The target is small ribosomal subunit protein eS24 from a Hadesarchaea archaeon.

Target sequence: MEIRVVERKENPLVGREEIRFEVLHPGEATPSRQAVRSQLASLLGAEEDLLVILRLRTHQGSSTTLGLAHLYRSPEILSKFAPKHLLQRGVKKEEGEKKEEKKEGGEKGGEG

Starting antibody Fv, with heavy (HC) and light (LC) chains each numbered sequentially: VH: EVQLVESGPSLVKPSQTLSLTCSVTGDSITSVSWNWIRKFPGNKLEFMGYISFRGSTFYKPSLKSRISITRDTSKNQYFLQLNSVTAEDTATYYCARQLRSLFPLGNGLEYWGQGTSVTVSS VL: DIQMTQTTSSLSASLGDGITISCRASQDIPNFLNWYQQKPDGTVKLLIYYANKLLSGVPSRFSGSGSGTDYSLTISNLEQEDIATYFCQQVRGYSRTFGGGTKLEIK

The two are predicted to dock like this:
């Protein structure tokens, strides 16, 4: 999948950015919220846990998903203003890092 | 004042698991994100991964199959486990605190521990 | 993974001089770049984040510049305390690669 940011708007009163974006996924199923959140955070150079996906909408038969996200400036602001149900929705577990480690060699890190 | 201290074995045999502890004073490990970095012989630095303020973990892709970062908030400690080590894992290991302010732009590592030297040798 | 290249591995300069340390990324990292100083005793300090933002408490003689794939750290009016190795780090995604470092000596 590929993500394009359509608009970024700062909301200084809350201390967040409001981000409209598109997910291009030709020949693929609609991507999960977690996959979108991870890739969007990477694109923005942002901490993934400060990024909240508010909405993902795919037109029927479309390979494009339209999205809305908020990126918070700090954990304190996130806890005060983010919808709590979306924070819990993005946190699948406290142990998820060891799941699905991929047994094939995976990516090789030659850099350093 | 924020201080980070690495502890663990200085010698680990190949194929074993390297386990390190970072003890944090002067700040809560639930306030920001906490990293593991290593420096190889030859002075090359490598980011390994971090644990976020919420306990989510994020790893360098090349290490993802071997690495685990966990925390114990009651002890204000976080941990590195690196499985199946080889001589290439010989390095000085640092824990580091991510920049508190200026998120989302603050991915810098503001405070570092002194580092702990680990040799992987049979 | 994004490779970071610091082509100059060491520099010599005189007190009071200015120097520039270069860092190049193998692909675009739109200002997702940090600069670190490692002193000879091994202590590490963050100097610059987001390519050009000076961390509070860092002397104003340090500055960062660049965009895209090409970035620089400039140190003006060199002082003895500036003897160190300087590293860039890209922070686009989770590869977060460091450059190979540039060692600064004062002659």
């Amino acid at each position: 999948m590929e993500i394009r940011v359509v608009e970024r708007k700062e909301n200084p009163l809350v201390g967040r950015e409001e981000i409209r974006f598109e997910v291009l996924h030709p020949g693929e199923a609609t991507p999960s919220r977690q996959a979108v959140r991870s890739q969007l955070a990477s694109l923005l150079g942002a901490e993934e846990d400060l990024l909240v996906i508010l909405r993902l909408r795919t037109h029927q038969g479309s390979s494009t998903t339209l999205g809305l996200a908020h990126l918070y400036r700090s954990p304190e602001i996130l806890s005060k203003f983010a919808p709590k149900h979306l924070l819990q929705r993005g946190v699948k577990k406290e142990e998820g890092e060891k799941k699905e480690e991929k047994k094939e060699g995976g990516e090789k890190g030659g850099e350093g | 004042e924020v201080q980070l201290v690495e502890s663990g074995p200085s010698l680990v045999k190949p194929s074993q698991t390297l386990s390190l502890t970072c003890s944090v004073t002067g700040d809560s490990i639930t306030s920001v994100s906490w990293n593991w970095i290593r420096k190889f012989p030859g002075n090359k630095l490598e980011f390994m991964g971090y644990i976020s303020f919420r306990g989510s973990t994020f790893y360098k892709p090349s290490l993802k199959s071997r690495i685990s970062i966990t925390r114990d908030t009651s002890k204000n400690q976080y941990f590195l486990q690196l499985n199946s080590v080889t001589a290439e894992d010989t390095a000085t290991y640092y824990c580091a605190r991510q920049l508190r302010s200026l998120f989302p732009l603050g991915n810098g590592l503001e405070y570092w521990g002194q580092g702990t030297s680990v040799t992987v040798s049979s | 993974d994004i490779q970071m290249t610091q082509t100059t591995s060491s520099l010599s300069a005189s007190l009071g001089d200015g120097i520039t340390i270069s860092c190049r990324a193998s692909q675009d990292i739109p200002n997702f770049l940090n600069w670190y100083q490692q002193k000879p005793d091994g202590t590490v300090k963050l100097l610059i984040y987001y390519a050009n933002k000076l961390l509070s408490g860092v002397p104003s003689r340090f500055s960062g510049s660049g965009s895209g794939t090409d970035y620089s750290l400039t140190i003006s009016n060199l002082e003895q305390e500036d003897i160190a190795t300087y590293f860039c780090q890209q922070v686009r995604g989770y590869s977060r690669t460091f450059g190979g470092g540039t060692k600064l000596e004062i002659k």

All structures here are computed rather than measured, so every effect on binding is a prediction.

## Step 1: LC position 93

The first replacement is LC glycine 93 to tryptophan, in CDR-L3, where the glycine grazes target Ser42. The variant is a far poorer predicted binder than the starting design, which remains the running best. No reliable pose emerges, possibly because a large indole ring cannot fit so near the target helix.

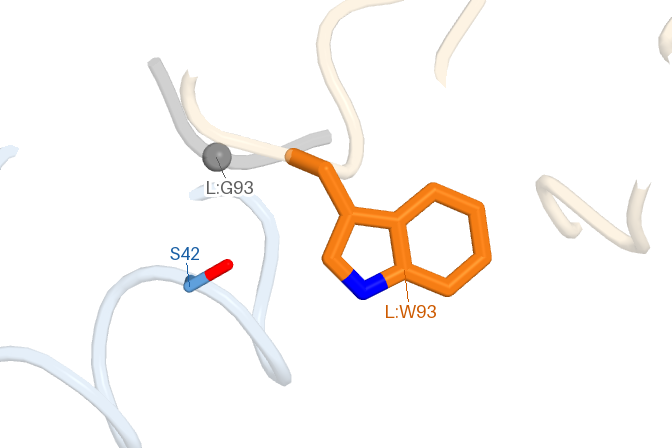
LC glycine 93 to tryptophan is overlaid on the earlier pose near target Ser42, with the old side chain gray, the new one orange and target residues blue. In every panel, a dashed line is a polar contact in that particular model; the description keeps to bonds found in a majority of the models.

## Step 2: HC position 102 and LC position 91

This step pairs HC leucine 102 to glycine with LC valine 91 to leucine. The old residues make marginal contact with target Arg73 and Gly45, respectively. The result is a better predicted binder and becomes the running best.

The pose shifts, and HC Gly102 forms a backbone-to-backbone hydrogen bond with target Arg73, while LC Leu91 has no consistent target contact. HC Phe53 gains packing on target Glu47, and HC Tyr50 loses its hydrogen bond to it. Glycine may let CDR-H3 approach more closely, but the two effects cannot be separated.

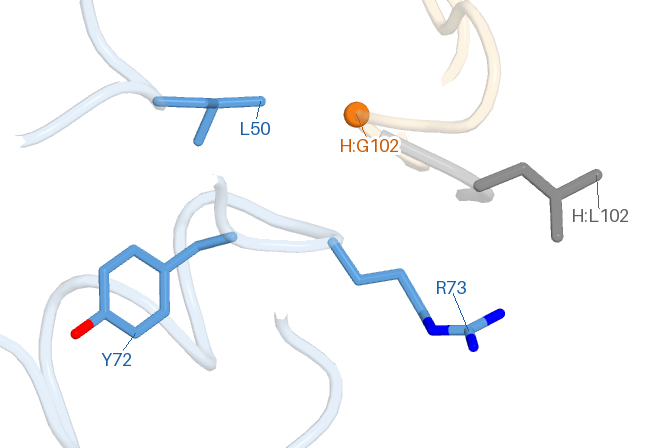
HC leucine 102 to glycine is shown near target Leu50, Tyr72 and Arg73, with the old binder overlaid on the new pose.

## Step 3: HC position 100

HC arginine 100 to tyrosine replaces a CDR-H3 residue that forms a salt bridge with target Glu76. This gives a better predicted binder, and the tyrosine is carried forward.

In a shifted pose, HC Tyr100 hydrogen-bonds to target Glu47 and packs against Glu47, Leu50, Ser74 and Pro75. HC Leu105 gains contact with target Arg73, while HC Phe53 and Gln98 lose interactions with Glu47, and HC Phe58 with Glu48. A ring that covers nonpolar surface and also carries a hydroxyl probably outweighs the salt bridge.

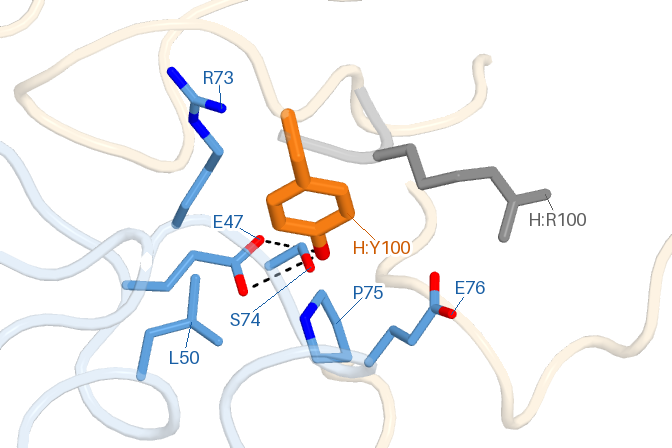
HC arginine 100 to tyrosine is shown with target Glu47, Leu50, Pro75 and Glu76.

## Step 4: HC position 103

Next is HC phenylalanine 103 to leucine, where the ring rests against target Glu10, Gly15, Arg16, Glu17 and Arg73. Predicted binding is about the same, and the phenylalanine stays. Leucine reaches the same residues, suggesting that hydrophobic bulk matters more here than aromaticity.

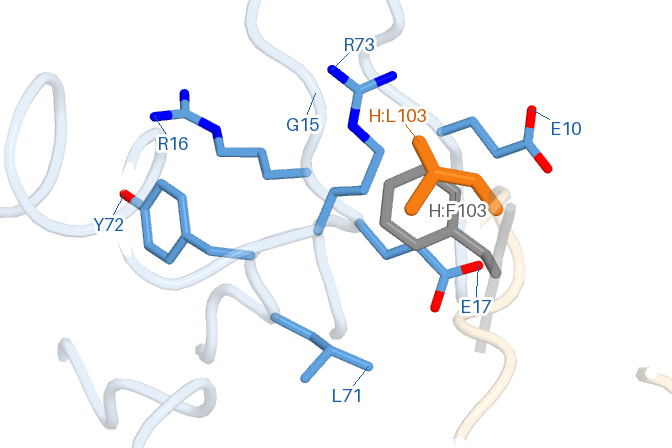
HC phenylalanine 103 to leucine is shown with target Glu10, Arg16, Glu17 and Arg73.

## Step 5: HC position 33

HC serine 33 to aspartate alters a CDR-H1 residue that hydrogen-bonds to target Glu47. A far poorer predicted binder results, and the serine is retained. The variant cannot be placed on the target with confidence. The likely cause is that a hydrogen-bond donor gives way to a carboxylate, which would repel the glutamate.

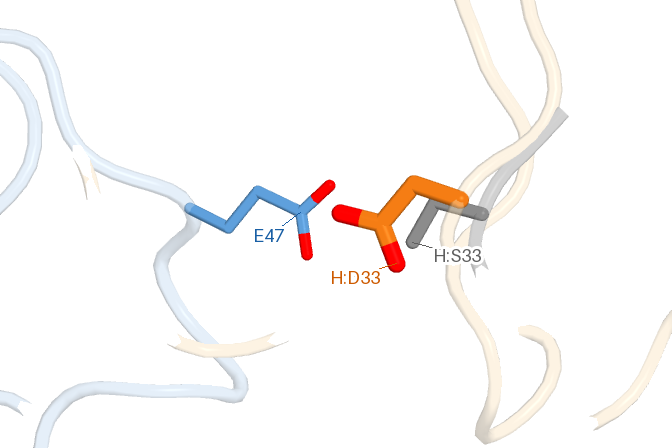
HC serine 33 to aspartate is overlaid on the earlier pose beside target Glu47.

## Step 6: HC position 105 and LC position 94

HC leucine 105 to serine is combined with LC tyrosine 94 to serine. The leucine packs against target Leu71, Tyr72 and Arg73, and the tyrosine against target Ser42. Together they leave predicted binding essentially unchanged, and neither is kept.

HC Ser105 hydrogen-bonds to the backbone of target Tyr72, while LC Ser94 only brushes Ser42. LC Arg92 gains packing and a hydrogen bond to the backbone of target Leu43, and HC Phe53 regains contact with Glu47. These additions may offset the lost packing.

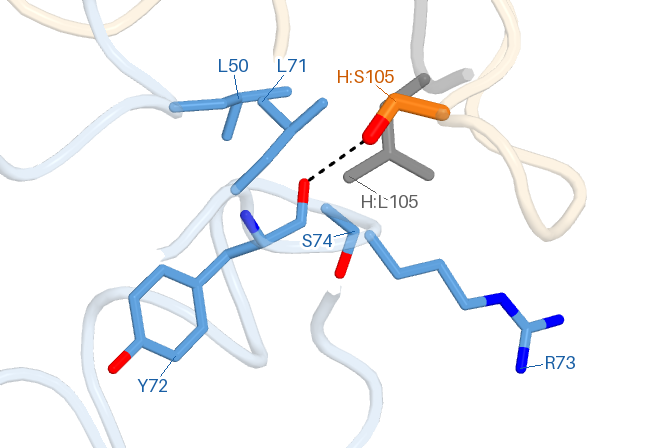
HC leucine 105 to serine is shown with target Leu71, Tyr72 and Arg73.

## Step 7: HC position 105

HC leucine 105 to isoleucine changes the shape of the side chain lying against target Leu71, Tyr72 and Arg73. The variant is a better predicted binder and takes over as the running best.

Isoleucine keeps those contacts, adds target Arg16 and Glu17, and hydrogen-bonds to Glu17 through its backbone. Elsewhere, HC Phe58 and LC Tyr94 engage target Glu48, HC Arg54 moves away from the like-charged target Arg37, and HC Phe103 loses contact with Arg73. Branching nearer the backbone may seat CDR-H3 better against the target's strands.

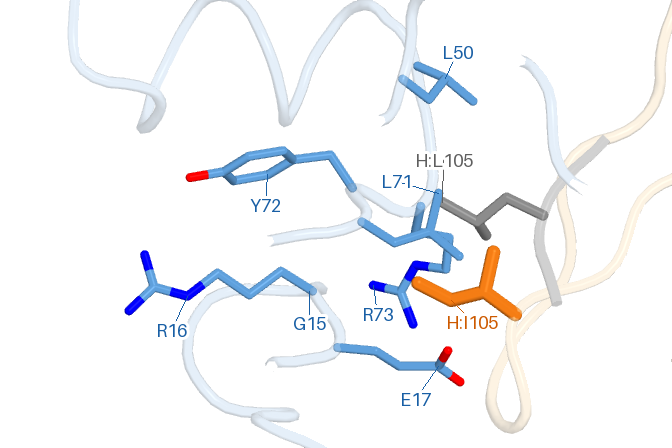
HC leucine 105 to isoleucine is shown with target Arg16, Glu17, Leu71, Tyr72 and Arg73.

## Step 8: LC position 32

In CDR-L1, LC phenylalanine 32 to tryptophan enlarges a ring that contacts target Leu44. The variant is a comparable predicted binder and is not adopted. Tryptophan keeps Leu44 and also reaches target Arg8, but the added surface appears to bring no net benefit.

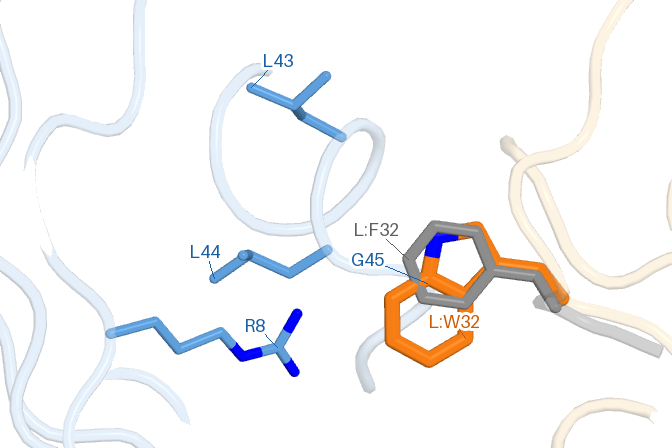
LC phenylalanine 32 to tryptophan is shown with target Arg8, Leu44 and Gly45.

## Step 9: HC position 52

HC serine 52 to phenylalanine replaces a CDR-H2 residue that sits against target Asp49 and hydrogen-bonds to it. This makes a far poorer predicted binder, so the running best stands.

The ring packs on target Glu47 and Asp49 but cannot supply the hydrogen bond. HC Arg54 loses contact with Asp49, HC Phe58 with Glu48, and LC Gly93 loses its backbone hydrogen bond with target Ser42, although LC Arg92 gains packing on Leu43. The bulk probably displaces neighboring contacts while leaving a carboxylate short of a partner.

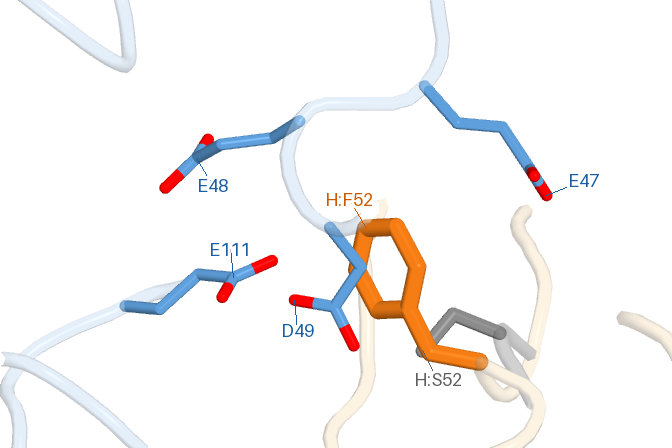
HC serine 52 to phenylalanine is shown with target Glu47, Glu48 and Asp49.

## Step 10: HC position 56

HC serine 56 to alanine removes another hydroxyl that hydrogen-bonds to target Asp49. Predicted binding holds level, and the running best keeps its serine. Alanine makes only slight contact with Asp49. The bond appears dispensable, perhaps because HC Ser52 still serves the same carboxylate.

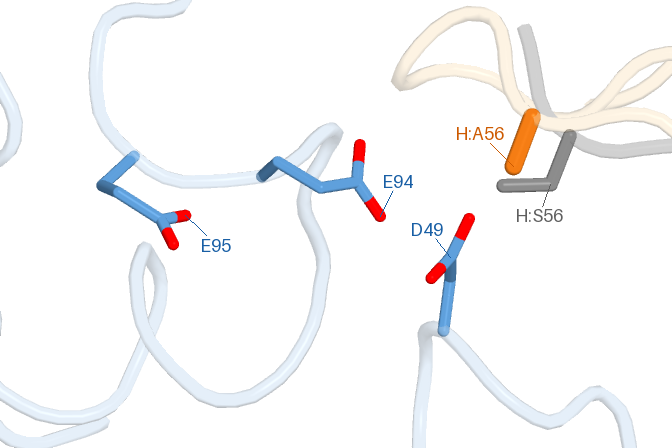
HC serine 56 to alanine is shown beside target Asp49.

## Step 11: HC position 54

HC arginine 54 to glutamate reverses the charge of a CDR-H2 side chain lying against target Asp49 and Leu87. The variant is a far poorer predicted binder and is discarded. It yields no dependable pose. Although the positive target Arg37 lies in this region, repulsion from Asp49 plausibly dominates.

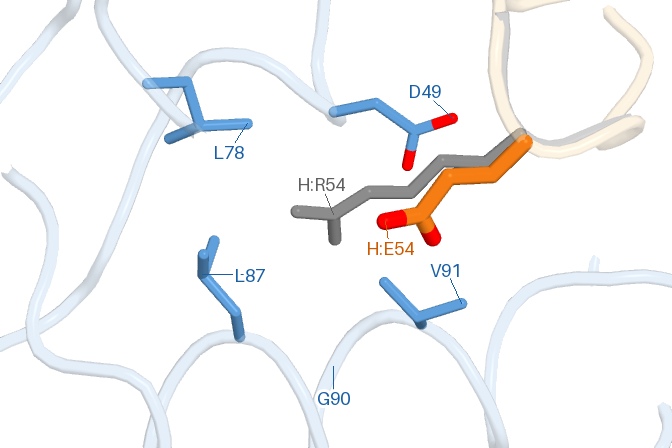
HC arginine 54 to glutamate is overlaid on the earlier pose near target Asp49, Leu87 and Val91.

## Step 12: LC position 32

LC phenylalanine 32 to leucine exchanges the ring touching target Leu44 for a smaller aliphatic group. A better predicted binder emerges and becomes the running best.

Leucine contacts both target Leu44 and Gly45, and HC Asn107 gains a hydrogen bond to the Gly45 backbone. However, LC Tyr94 loses its bond to target Glu48, and HC Arg54 again lies near target Arg37. Since tryptophan gives no gain here, a compact side chain may fit this helix end more closely than either ring.

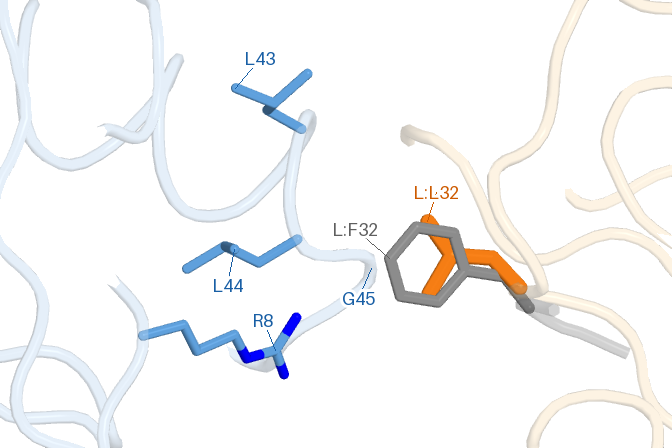
LC phenylalanine 32 to leucine is shown with target Leu43, Leu44 and Gly45.

## Step 13: HC position 101

HC serine 101 to glutamate introduces a negative charge where the serine skims target Arg73. The variant is neither a better nor a poorer predicted binder, and the serine remains. Glutamate stays at the fringe of Arg73 without forming a salt bridge, which may explain the small effect. HC Asn107 loses its bond to target Gly45, while HC Arg54 moves clear of target Arg37.

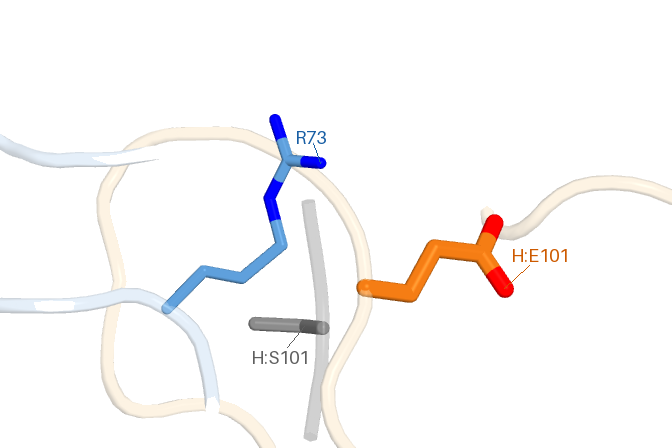
HC serine 101 to glutamate is shown near target Arg73.

## Step 14: HC position 107

HC asparagine 107 to threonine replaces an amide that hydrogen-bonds to the backbone of target Gly45. Predicted binding barely changes, and the replacement is dropped. The pose shifts, leaving threonine in faint contact with Gly45, and HC Ile105 loses a backbone hydrogen bond to target Arg8. LC Tyr94 regains its bond to target Glu48, which may compensate.

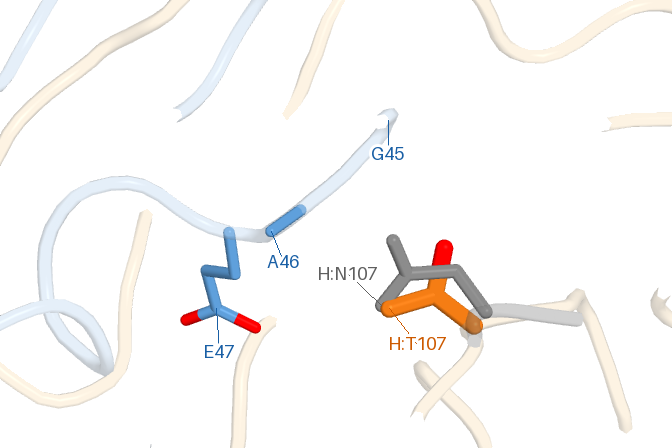
HC asparagine 107 to threonine is shown with target Gly45, Ala46 and Glu47.

## Step 15: HC position 32

HC valine 32 to leucine lengthens a CDR-H1 side chain that lightly touches target Pro75. The outcome is a poorer predicted binder, and the valine stays.

Leucine makes no firmer contact with Pro75, but the pose shifts and HC Tyr100 loses both its hydrogen bond and its packing with target Glu47. HC Phe53 gains contact with Glu47, the HC Ser101 backbone bonds to target Arg73, and HC Arg54 moves away from target Arg37. These gains apparently cannot make up for disturbing the tyrosine.

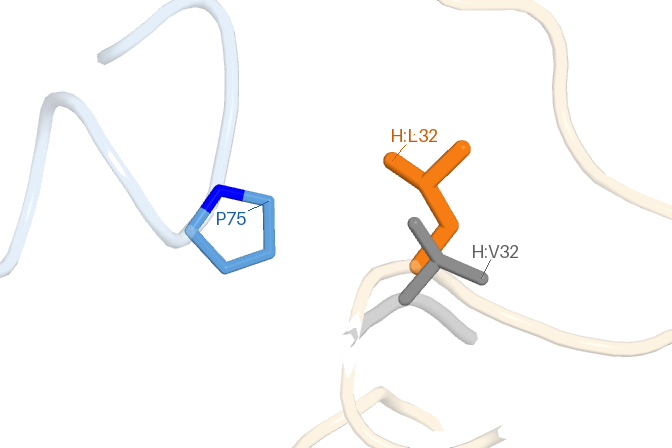
HC valine 32 to leucine is shown near target Pro75.

## Final design

The best design overall comes from step 12 and carries HC Tyr100, Gly102 and Ile105 with LC Leu32 and Leu91. It is a far better predicted binder than the starting Fv, and its interface is modeled with confidence.

Final sequence: VH: EVQLVESGPSLVKPSQTLSLTCSVTGDSITSVSWNWIRKFPGNKLEFMGYISFRGSTFYKPSLKSRISITRDTSKNQYFLQLNSVTAEDTATYYCARQLYSGFPIGNGLEYWGQGTSVTVSS VL: DIQMTQTTSSLSASLGDGITISCRASQDIPNLLNWYQQKPDGTVKLLIYYANKLLSGVPSRFSGSGSGTDYSLTISNLEQEDIATYFCQQLRGYSRTFGGGTKLEIK

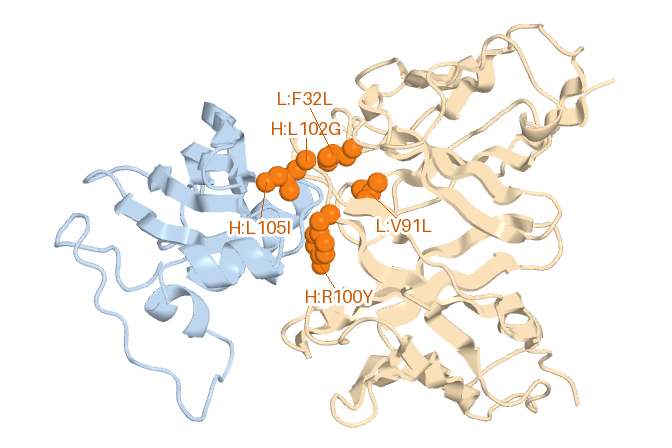
The whole final complex is shown with the target pale blue, the binder pale orange and side chains that differ from the start as orange spheres.

## What the target wants

The predictions favor hydrogen-bond donors around target Glu47 and Asp49: small serines at HC 33 and 52, and a tyrosine at HC 100 that also covers target Leu50 and Pro75. Beside them, HC Phe53 packs on target Leu50, Pro75 and Leu78, and HC Arg54 spans Asp49 and Leu87.

Against the target's strands around Arg16 and Glu17, the models favor isoleucine at HC 105 and accept phenylalanine or leucine at HC 103. Leucine at LC 32 suits target Leu44 and Gly45. HC Gly102 and LC Leu91 are supported only as a pair, while HC 56, 101 and 107 tolerate the replacements tried.

The predictions disfavor acidic side chains at HC 33 and 54, which face the target's own carboxylates, and added bulk at HC 32, HC 52 and LC 93.